# Changing a minibinder against a TIGR03067 domain protein

The target is a TIGR03067 domain-containing protein from a Planctomycetaceae bacterium.

Target sequence: MRVLTTAVVAGLLLAGSAFGEDAETAIKPKKIQGTWERRIEKENLKVVVVKIITPTHLAVFHQTDSNGHHTLQGHGGTYELKGNIFTEKYEFSSNENLIGKDSVSQLKLVGDELHQTWIDNGRPRATEVWTRVKSPKRD

Starting binder sequence: DDNDNNNDDVISYVMDLMKGGDSSDEIIDKIQEFMADNADTLTPTQVQILNQFLVFLLLYPDDDDGDIREFFFLLLVR

Predicted starting complex, target first:
Amino acid sequence: MRVLTTAVVAGLLLAGSAFGEDAETAIKPKKIQGTWERRIEKENLKVVVVKIITPTHLAVFHQTDSNGHHTLQGHGGTYELKGNIFTEKYEFSSNENLIGKDSVSQLKLVGDELHQTWIDNGRPRATEVWTRVKSPKRD
Amino acid sequence: DDNDNNNDDVISYVMDLMKGGDSSDEIIDKIQEFMADNADTLTPTQVQILNQFLVFLLLYPDDDDGDIREFFFLLLVR
Repeated sequence: MRVLTTAVVAGLLLAGSAFGEDAETAIKPKKIQGTWERRIEKENLKVVVVKIITPTHLAVFHQTDSNGHHTLQGHGGTYELKGNIFTEKYEFSSNENLIGKDSVSQLKLVGDELHQTWIDNGRPRATEVWTRVKSPKRD
Repeated sequence: DDNDNNNDDVISYVMDLMKGGDSSDEIIDKIQEFMADNADTLTPTQVQILNQFLVFLLLYPDDDDGDIREFFFLLLVR
């Protein structure tokens, strides 16, 4: 039986989410720090998204090129990581409606991928998969 | 009042597209066509809104359940 009682439990943290005894893996904050990207290209549409996580802050930038319409958008702020539950508090944004709002997600590290499942009203909604950007060796 | 809804008109247009039966790729094509057809009249803010919807459609495959507005808050508003 696969019960997708995700730890969305962010509204309902129940023992019923204990399927797979090690499904709830706490993540050390240092493990999520760094630069992450998502890249999608289609005919006449290119999107590059970069997520930067420092010890205290995150920032996300979206660069979009659609038929010659070139935009850069972004947001960021502080965060908390408790176990694998990640709470973002937005303090700056190209969309003013985000400022002062929070969002909650559940994180999972899979190799060089950061899987982030957004939780809205206690329910999982969408999962983003980010790939770690590796810097060249510098002297 | 009604004359100040230019940005709401663009948002309403895209929201109506998302409620239809079209795939994400079809909606992307329609939005891009709309932007090309209205290049002379779209404001920078309207372009930014439309590009935010394009990002949403590219990064999150269809959530067909009619709660696109909630998904939009998770991705584009947030």

Every structure and outcome here is a computed prediction, and none has been confirmed by experiment.

## E70A and L76T

In the binder's fourth helix, Glu70 has no lasting contact and Leu76 only brushes the target's Leu98. If we make E70A and L76T, do we lose predicted affinity?

No, it is about the same, and we keep the starting binder as the working design. Ala70 stays clear and Thr76 grazes the target's Asn95, so both positions seem peripheral.

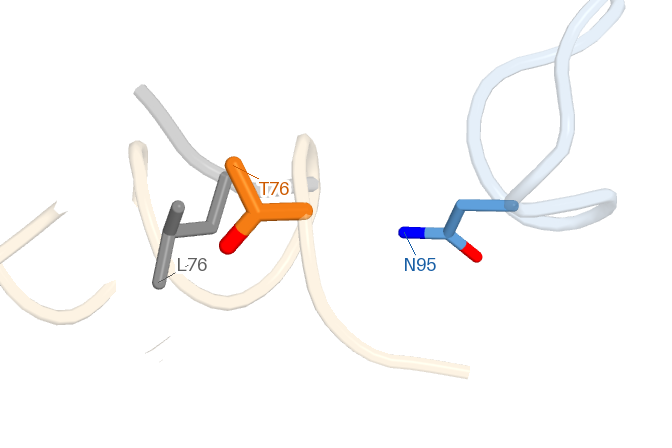
L76T near the target's Asn95, with the old side chain gray, the new one orange and target residues blue. These views use one predicted model apiece and draw its polar contacts as dashes; the text follows the consensus of the predictions, so the two can differ.

## L58R and E70Y

The binder's Leu58, in the third helix, rests on the target's Ile40, Leu45 and Val47, while Glu70 is free. Can you tell me whether L58R with E70Y gains or loses predicted affinity?

It loses, and we discard it. The mutant cannot be placed reliably on the target. A charge against that greasy patch is a plausible cause, though Tyr70 could contribute.

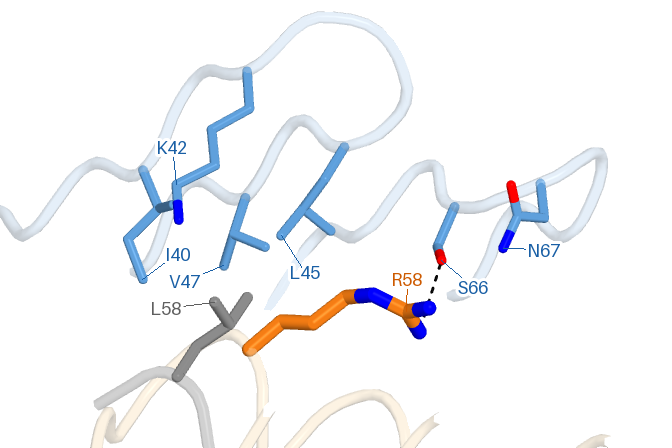
L58R with the target's Ile40, Lys42, Leu45 and Val47.

## Q48L and N51S

In the binder's third helix, Gln48 lies against the target's Gln73, hydrogen-bonding to it through backbone. Asn51 touches the target's Thr64 and hydrogen-bonds to Thr71. Would Q48L with N51S hurt the modelled grip?

Yes, it weakens, so the working design stands. No dependable arrangement emerges. Serine may be too short to replace asparagine, but this mutant cannot separate the two changes.

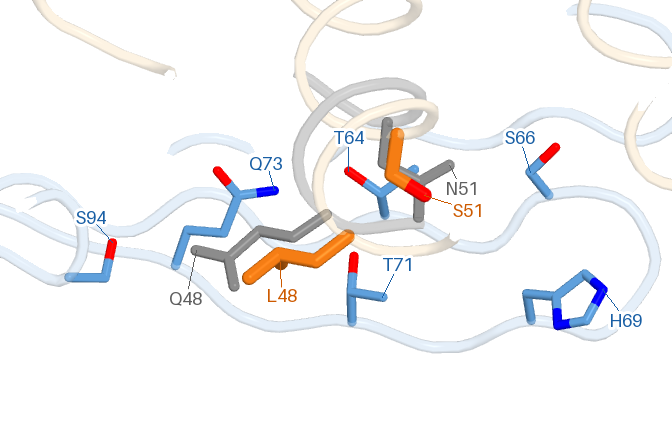
N51S and Q48L with the target's Thr64, Ser66, Thr71 and Gln73.

## Q52Y and F71L

The binder's Gln52 leans on the target's Gln73 from the third helix, and Phe71, in the fourth, has no steady partner. What do Q52Y and F71L do to predicted binding?

They weaken it and are dropped. The binder's placement becomes uncertain, so contacts offer no explanation, although a ring may fit poorly at position 52.

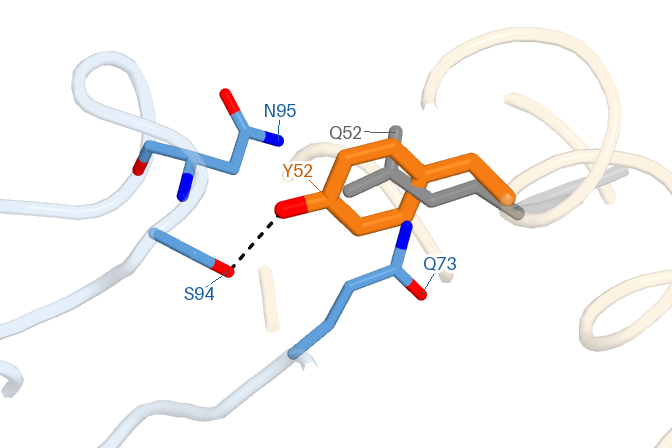
Q52Y with the target's Gln73, Ser94 and Asn95.

## L75N and R78W

Near the binder's C terminus, neither Leu75 nor Arg78 holds the target. Suppose we might order L75N with R78W: should we expect better or worse binding?

Neither; the prediction is about level, and we keep the working design. Asn75 finds no partner, and Trp78 only skims the target's His62, His75 and Asn95, apparently too lightly to matter.

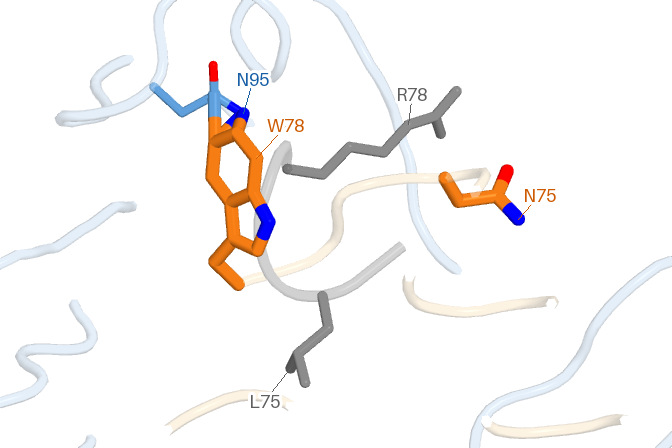
R78W and L75N with the target's Asn95, the old binder overlaid on the new pose.

## Q32L and L75F

The binder's Gln32, in the second helix, touches the target's Leu45 and hydrogen-bonds to Ser66 and the Asn44 backbone. Leu75 is unengaged. Do Q32L and L75F raise, lower or preserve predicted binding?

They raise it, and this mutant becomes the working design. Leu32 nestles against the target's Asn44, Leu45 and Ser66, with a backbone hydrogen bond to Asn67, while Phe75 grazes Leu98. The binder's Ile28 also reaches the target's Lys42, and Asn51 bonds to Ser66. A snug nonpolar fit may outweigh glutamine's hydrogen bonds, though either change could be responsible.

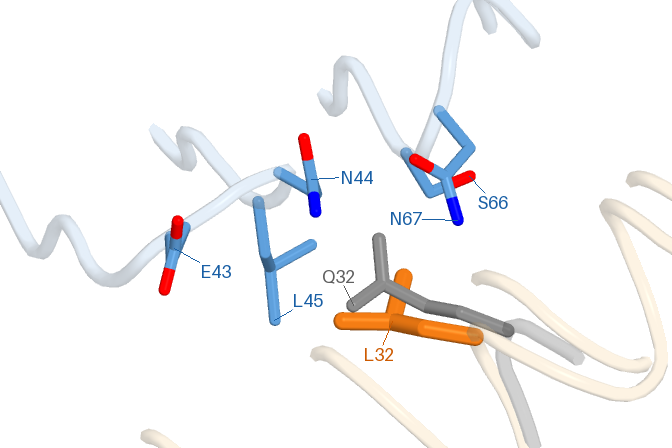
Q32L with the target's Asn44, Leu45, Ser66 and Asn67.

## L32F and R78Q

The binder's Leu32 now sits among the target's Asn44, Leu45 and Ser66, while the terminal Arg78 brushes the region around Asn95. If we make L32F and R78Q, does predicted affinity fall?

Yes, sharply, and we keep neither. The mutant has no trustworthy placement. Phenylalanine is hydrophobic too, so its bulk or flat shape may be the trouble, if position 32 is the cause.

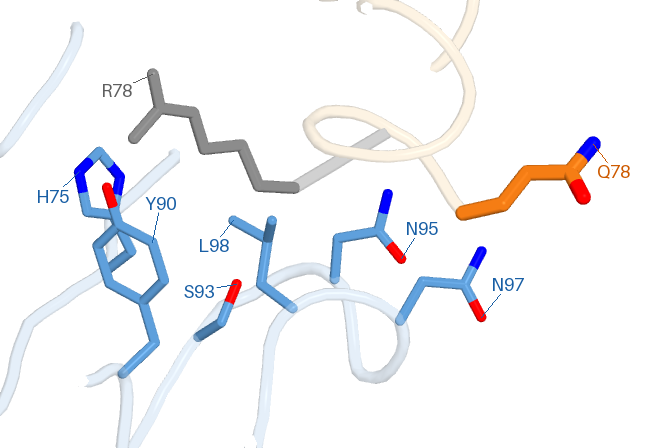
R78Q near the target's Tyr90, Asn95, Asn97 and Leu98, the mutant overlaid on the earlier design's pose.

## L32E and I68R

Leu32 occupies that same niche, and the binder's Ile68, in the fourth helix, just reaches the target's Arg125. Would you expect L32E with I68R to gain or lose affinity?

The predicted loss is large, and the working design stays. Again the complex is poorly defined. Burying glutamate could be costly, and Arg68 could repel the target's Arg125.

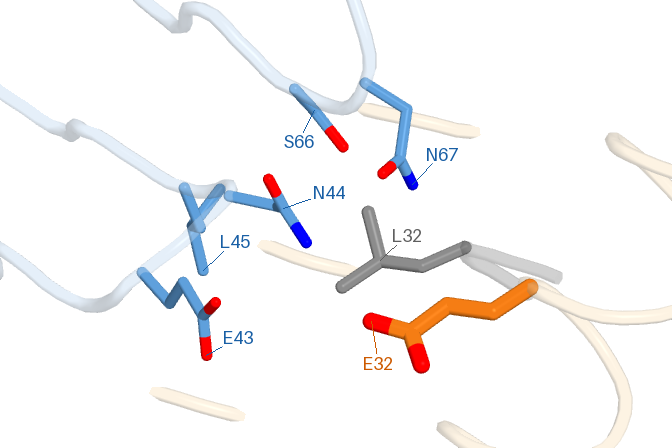
L32E with the target's Glu43, Asn44, Leu45 and Ser66.

## Q48L and V55A

Along the binder's third helix, Gln48 touches the target's Gln73, and Val55 meets Val47, His62 and Thr64. Would Q48L with V55A hurt the modelled grip?

No, it improves, and both changes enter the working design. The binder shifts, bringing Leu48 onto the target's Thr71, while Ala55 retains only Val47. The binder's Ile28 gains the target's Leu45 and Leu58 gains Lys42, while Leu32 gives up Leu45 and its bond to Asn67. Alanine may let the helix settle differently. Since Q48L appears in both a gain and a loss, N51S looks the likelier cause of that earlier loss.

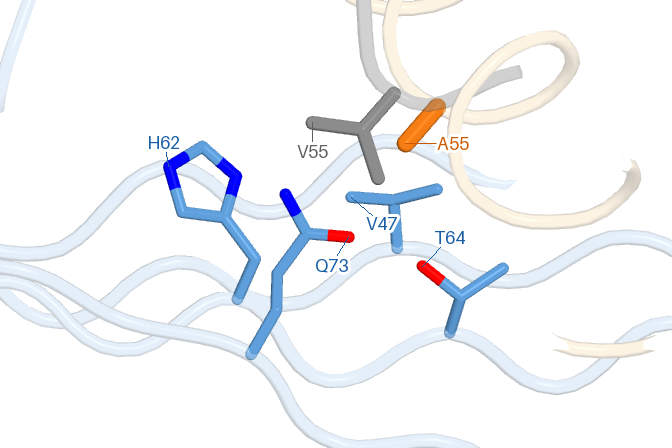
V55A with the target's Val47, His62, Thr64 and Gln73.

## L32H and Q52Y

The binder's Leu32 contacts the target's Asn44 and Ser66, and Gln52 contacts Gln73. What do L32H and Q52Y do to computed binding?

They weaken it greatly and are set aside. His32 hydrogen-bonds to the target's Ser66 and Tyr52 to Gln73, but the binder moves. Its Phe71 reaches the target's Trp118, while Ile28 and Asp29 lose Lys42 and Asn51 loses its bond to Ser66. The new bonds seem not to repay that disruption.

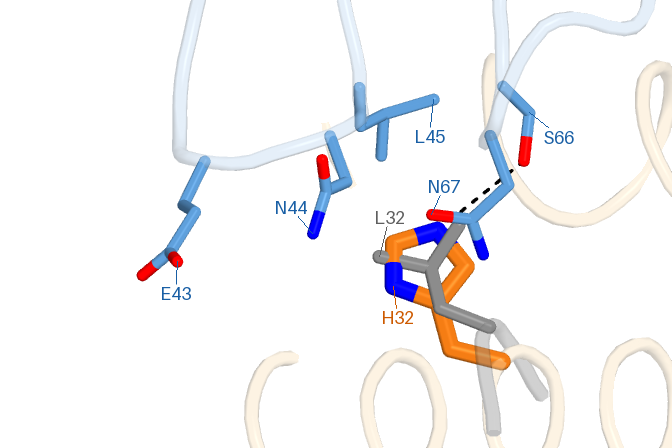
L32H with the target's Asn44, Leu45, Ser66 and Asn67.

## L32I and V47I

Besides Leu32 against the target's Asn44 and Ser66, consider the binder's Val47, which meets the target's His69 from the third helix. Before ordering L32I with V47I, should we expect better or worse binding?

About the same is predicted, so the working design is unchanged. Ile32 keeps the target's Asn44, though not Ser66, and Ile47 keeps His69. Both sites appear to tolerate a similar aliphatic side chain.

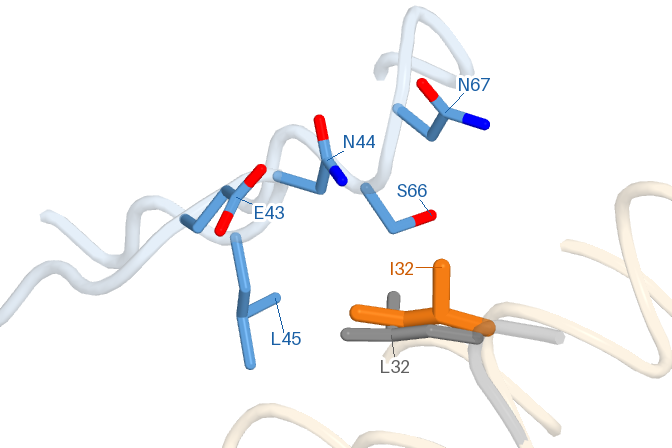
L32I with the target's Asn44, Leu45 and Ser66.

## L58A and R78Q

The binder's Leu58 covers the target's Ile40, Lys42, Leu45 and Val47, while Arg78 skims Tyr90, Leu98 and Ser103. Do L58A and R78Q raise, lower or preserve predicted binding?

They raise it, and we carry both forward. Ala58 keeps only the target's Ile40, and Gln78 settles against Asn97. The binder shifts, losing the salt bridge from Asp29 to the target's Lys42, but its Asp67 pairs with the target's Arg125 and Ile68 meets Ala126. A smaller residue at 58 may help the fourth helix engage, though neither change is tested alone. R78Q is evidently tolerable here, which points to L32F in their earlier pairing.

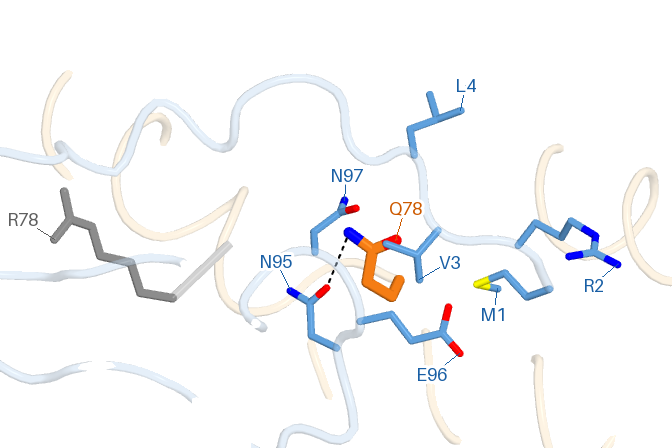
R78Q with the target's Leu4, Asn95 and Asn97, the old binder overlaid on the new pose.

## M35R and V77R

Met35, in the binder's second helix, lies across the target's Ser66 and His69, and Val77 in the tail grazes Asn95. If we make M35R and V77R, do we lose predicted affinity?

Yes, and we drop both. Arg35 hydrogen-bonds to the target's Ser66 and keeps His69, while Arg77 finds nothing. The binder's Glu70 gains a salt bridge to the target's Arg125, but the shift pulls Leu32 off Asn44 and Ser66, and binder Val47 off His69. That lost packing may explain the decline.

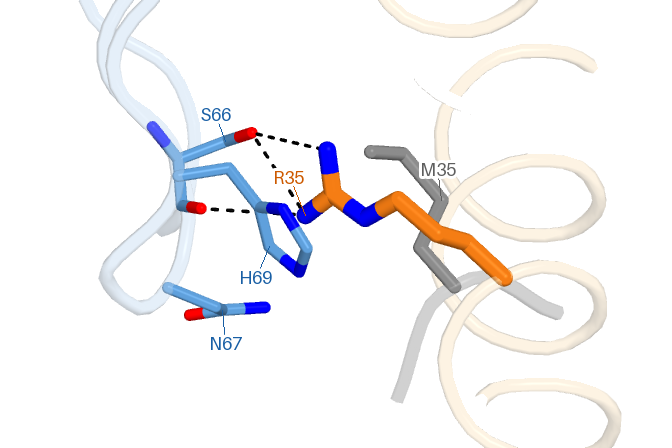
M35R with the target's Ser66, Asn67 and His69.

## Y60Q and F75Y

From a binder loop, Tyr60 rests on the target's Ala126 and Glu128 and hydrogen-bonds to the latter. Phe75 lies against the target's Leu98. Can you say whether Y60Q with F75Y gains or loses predicted affinity?

It loses, leaving the working design in place. Gln60 has no lasting contact, and Tyr75 merely brushes the target's Asn95. The shifted binder picks up contacts elsewhere, but these apparently cannot replace what the original rings supplied.

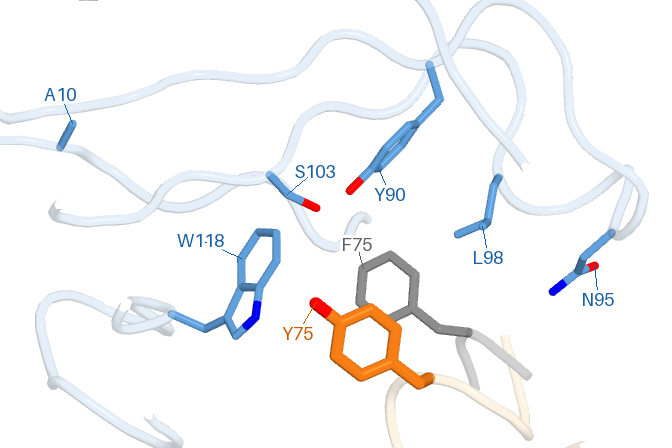
F75Y with the target's Tyr90, Asn95, Leu98 and Trp118.

## D25E and Q52H

Asp25, in the binder's second helix, forms a salt bridge with the target's Lys42, and Gln52 touches Gln73. Would D25E with Q52H hurt the modelled grip?

Yes, it weakens, and neither is kept. Yet Glu25 preserves the bridge, His52 adds a hydrogen bond to the target's Gln73, and Leu48 reaches Gln73 too. The contacts do not explain this loss, although every ring tried at 52 accompanies a decline.

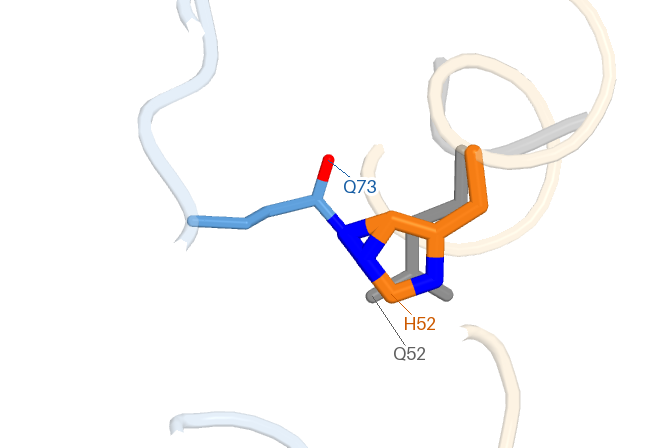
Q52H with the target's Gln73.

## A36P and F71Y

The binder's Ala36, in the second helix, grazes the target's Asn67, and Phe71 now rests on Asp120. What do A36P and F71Y do to predicted binding?

They weaken it, so we pass over both. Pro36 still grazes Asn67, but Tyr71 loses steady contact, even as Leu32 regains the target's Leu45 and Asn67. Proline may strain the helix, or the added hydroxyl may displace the ring.

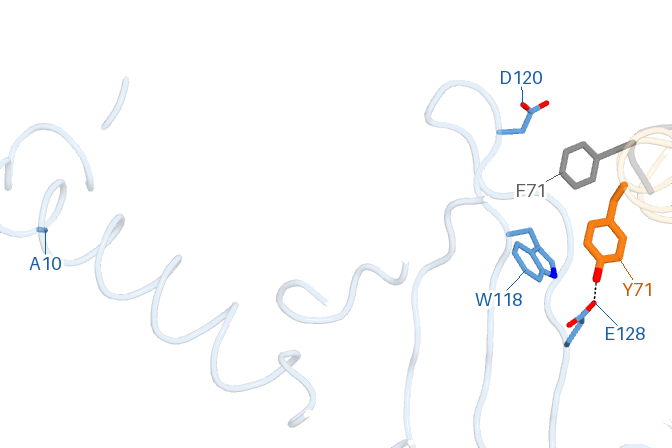
F71Y with the target's Trp118, Asp120 and Glu128.

## M35Q and L48P

The binder's Met35 spans the target's Ser66 and His69, and Leu48 sits on Thr71. If we are weighing an order for M35Q with L48P, is it expected to bind better or worse?

Worse, and the working design stands. Gln35 hydrogen-bonds to the target's Ser66 and Asn67 and keeps His69, while Pro48 keeps Thr71, but the binder shifts. Proline may distort the third helix, or position 35 may prefer a nonpolar residue, as the arginine mutant also suggests.

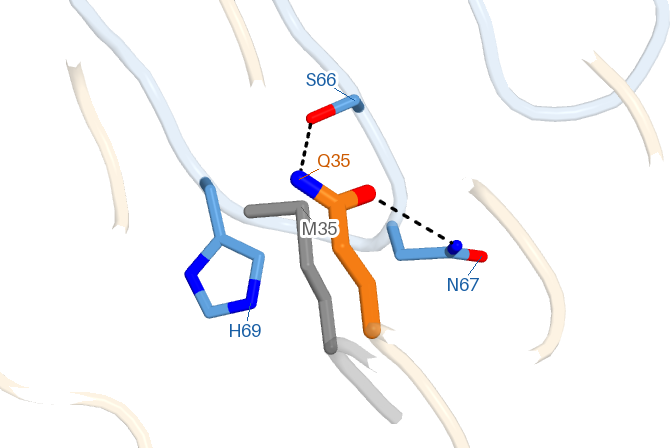
M35Q with the target's Ser66, Asn67 and His69.

## N51T and F75L

The binder's Asn51 hydrogen-bonds to the target's Ser66 and Thr71 and to the backbone of Thr64 and His69. Phe75 rests on the target's Leu98. Do N51T and F75L raise, lower or preserve predicted binding?

They lower it greatly and are discarded. The binder shifts, Thr51 merely touches the target's Thr71, and Leu75 only skims Asn95 and Leu98. Threonine, like serine, probably lacks the amide's reach and its bonding pattern, though losing the ring at 75 may contribute.

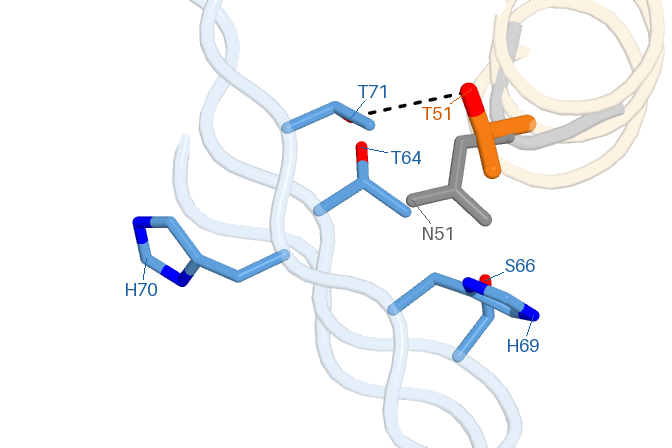
N51T with the target's Thr64, Ser66, His69 and Thr71.

## What this target wants from a binder

The best design carries Q32L, Q48L, V55A, L58A, L75F and R78Q. It is predicted to bind far better than the start, with a confidently modelled interface.

Final binder sequence: DDNDNNNDDVISYVMDLMKGGDSSDEIIDKILEFMADNADTLTPTQVLILNQFLAFLALYPDDDDGDIREFFFLFLVQ

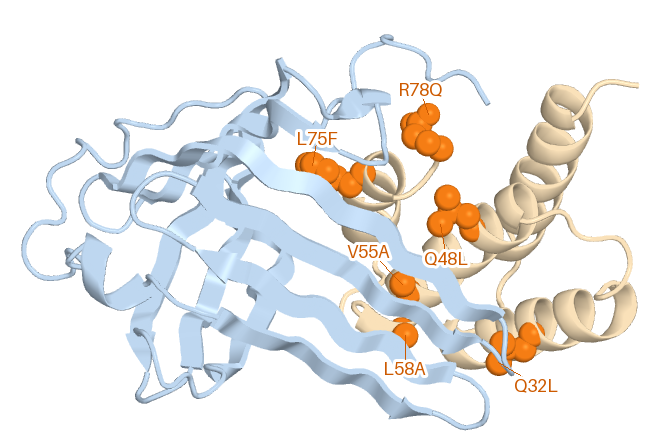
The whole final complex, with the target pale blue, the binder pale orange and side chains that differ from the start as orange spheres.

Because changes come in pairs, preferences at single positions are inferences. In the binder's third helix, the predictions favor Asn51 bonding into the target's stretch from Thr64 to Thr71, flanked by aliphatic residues at 47 and 48 and glutamine at 52. They favor small alanines at 55 and 58, facing the target's Val47 and Ile40, while the binder's Leu54 and Leu59 cover neighboring strand residues.

In the second helix, they favor leucine or isoleucine at 32 beside the target's Asn44, methionine at 35 over His69, and Asp25 and Ile28 against Lys42. Farther along the binder, they favor Tyr60 at the target's Glu128, Asp67 and Ile68 at Arg125, phenylalanines at 71 and 75 against Asp120 and Leu98, and Gln78 against Asn97.

The predictions argue against rings or a negative charge at 32, rings at 52, arginine at 58, polar replacements at 35, shorter side chains at 51, and prolines in the contacting helices. Several mutants add hydrogen bonds and still lose predicted affinity, so the fit of the whole binder seems to matter more than any one new bond.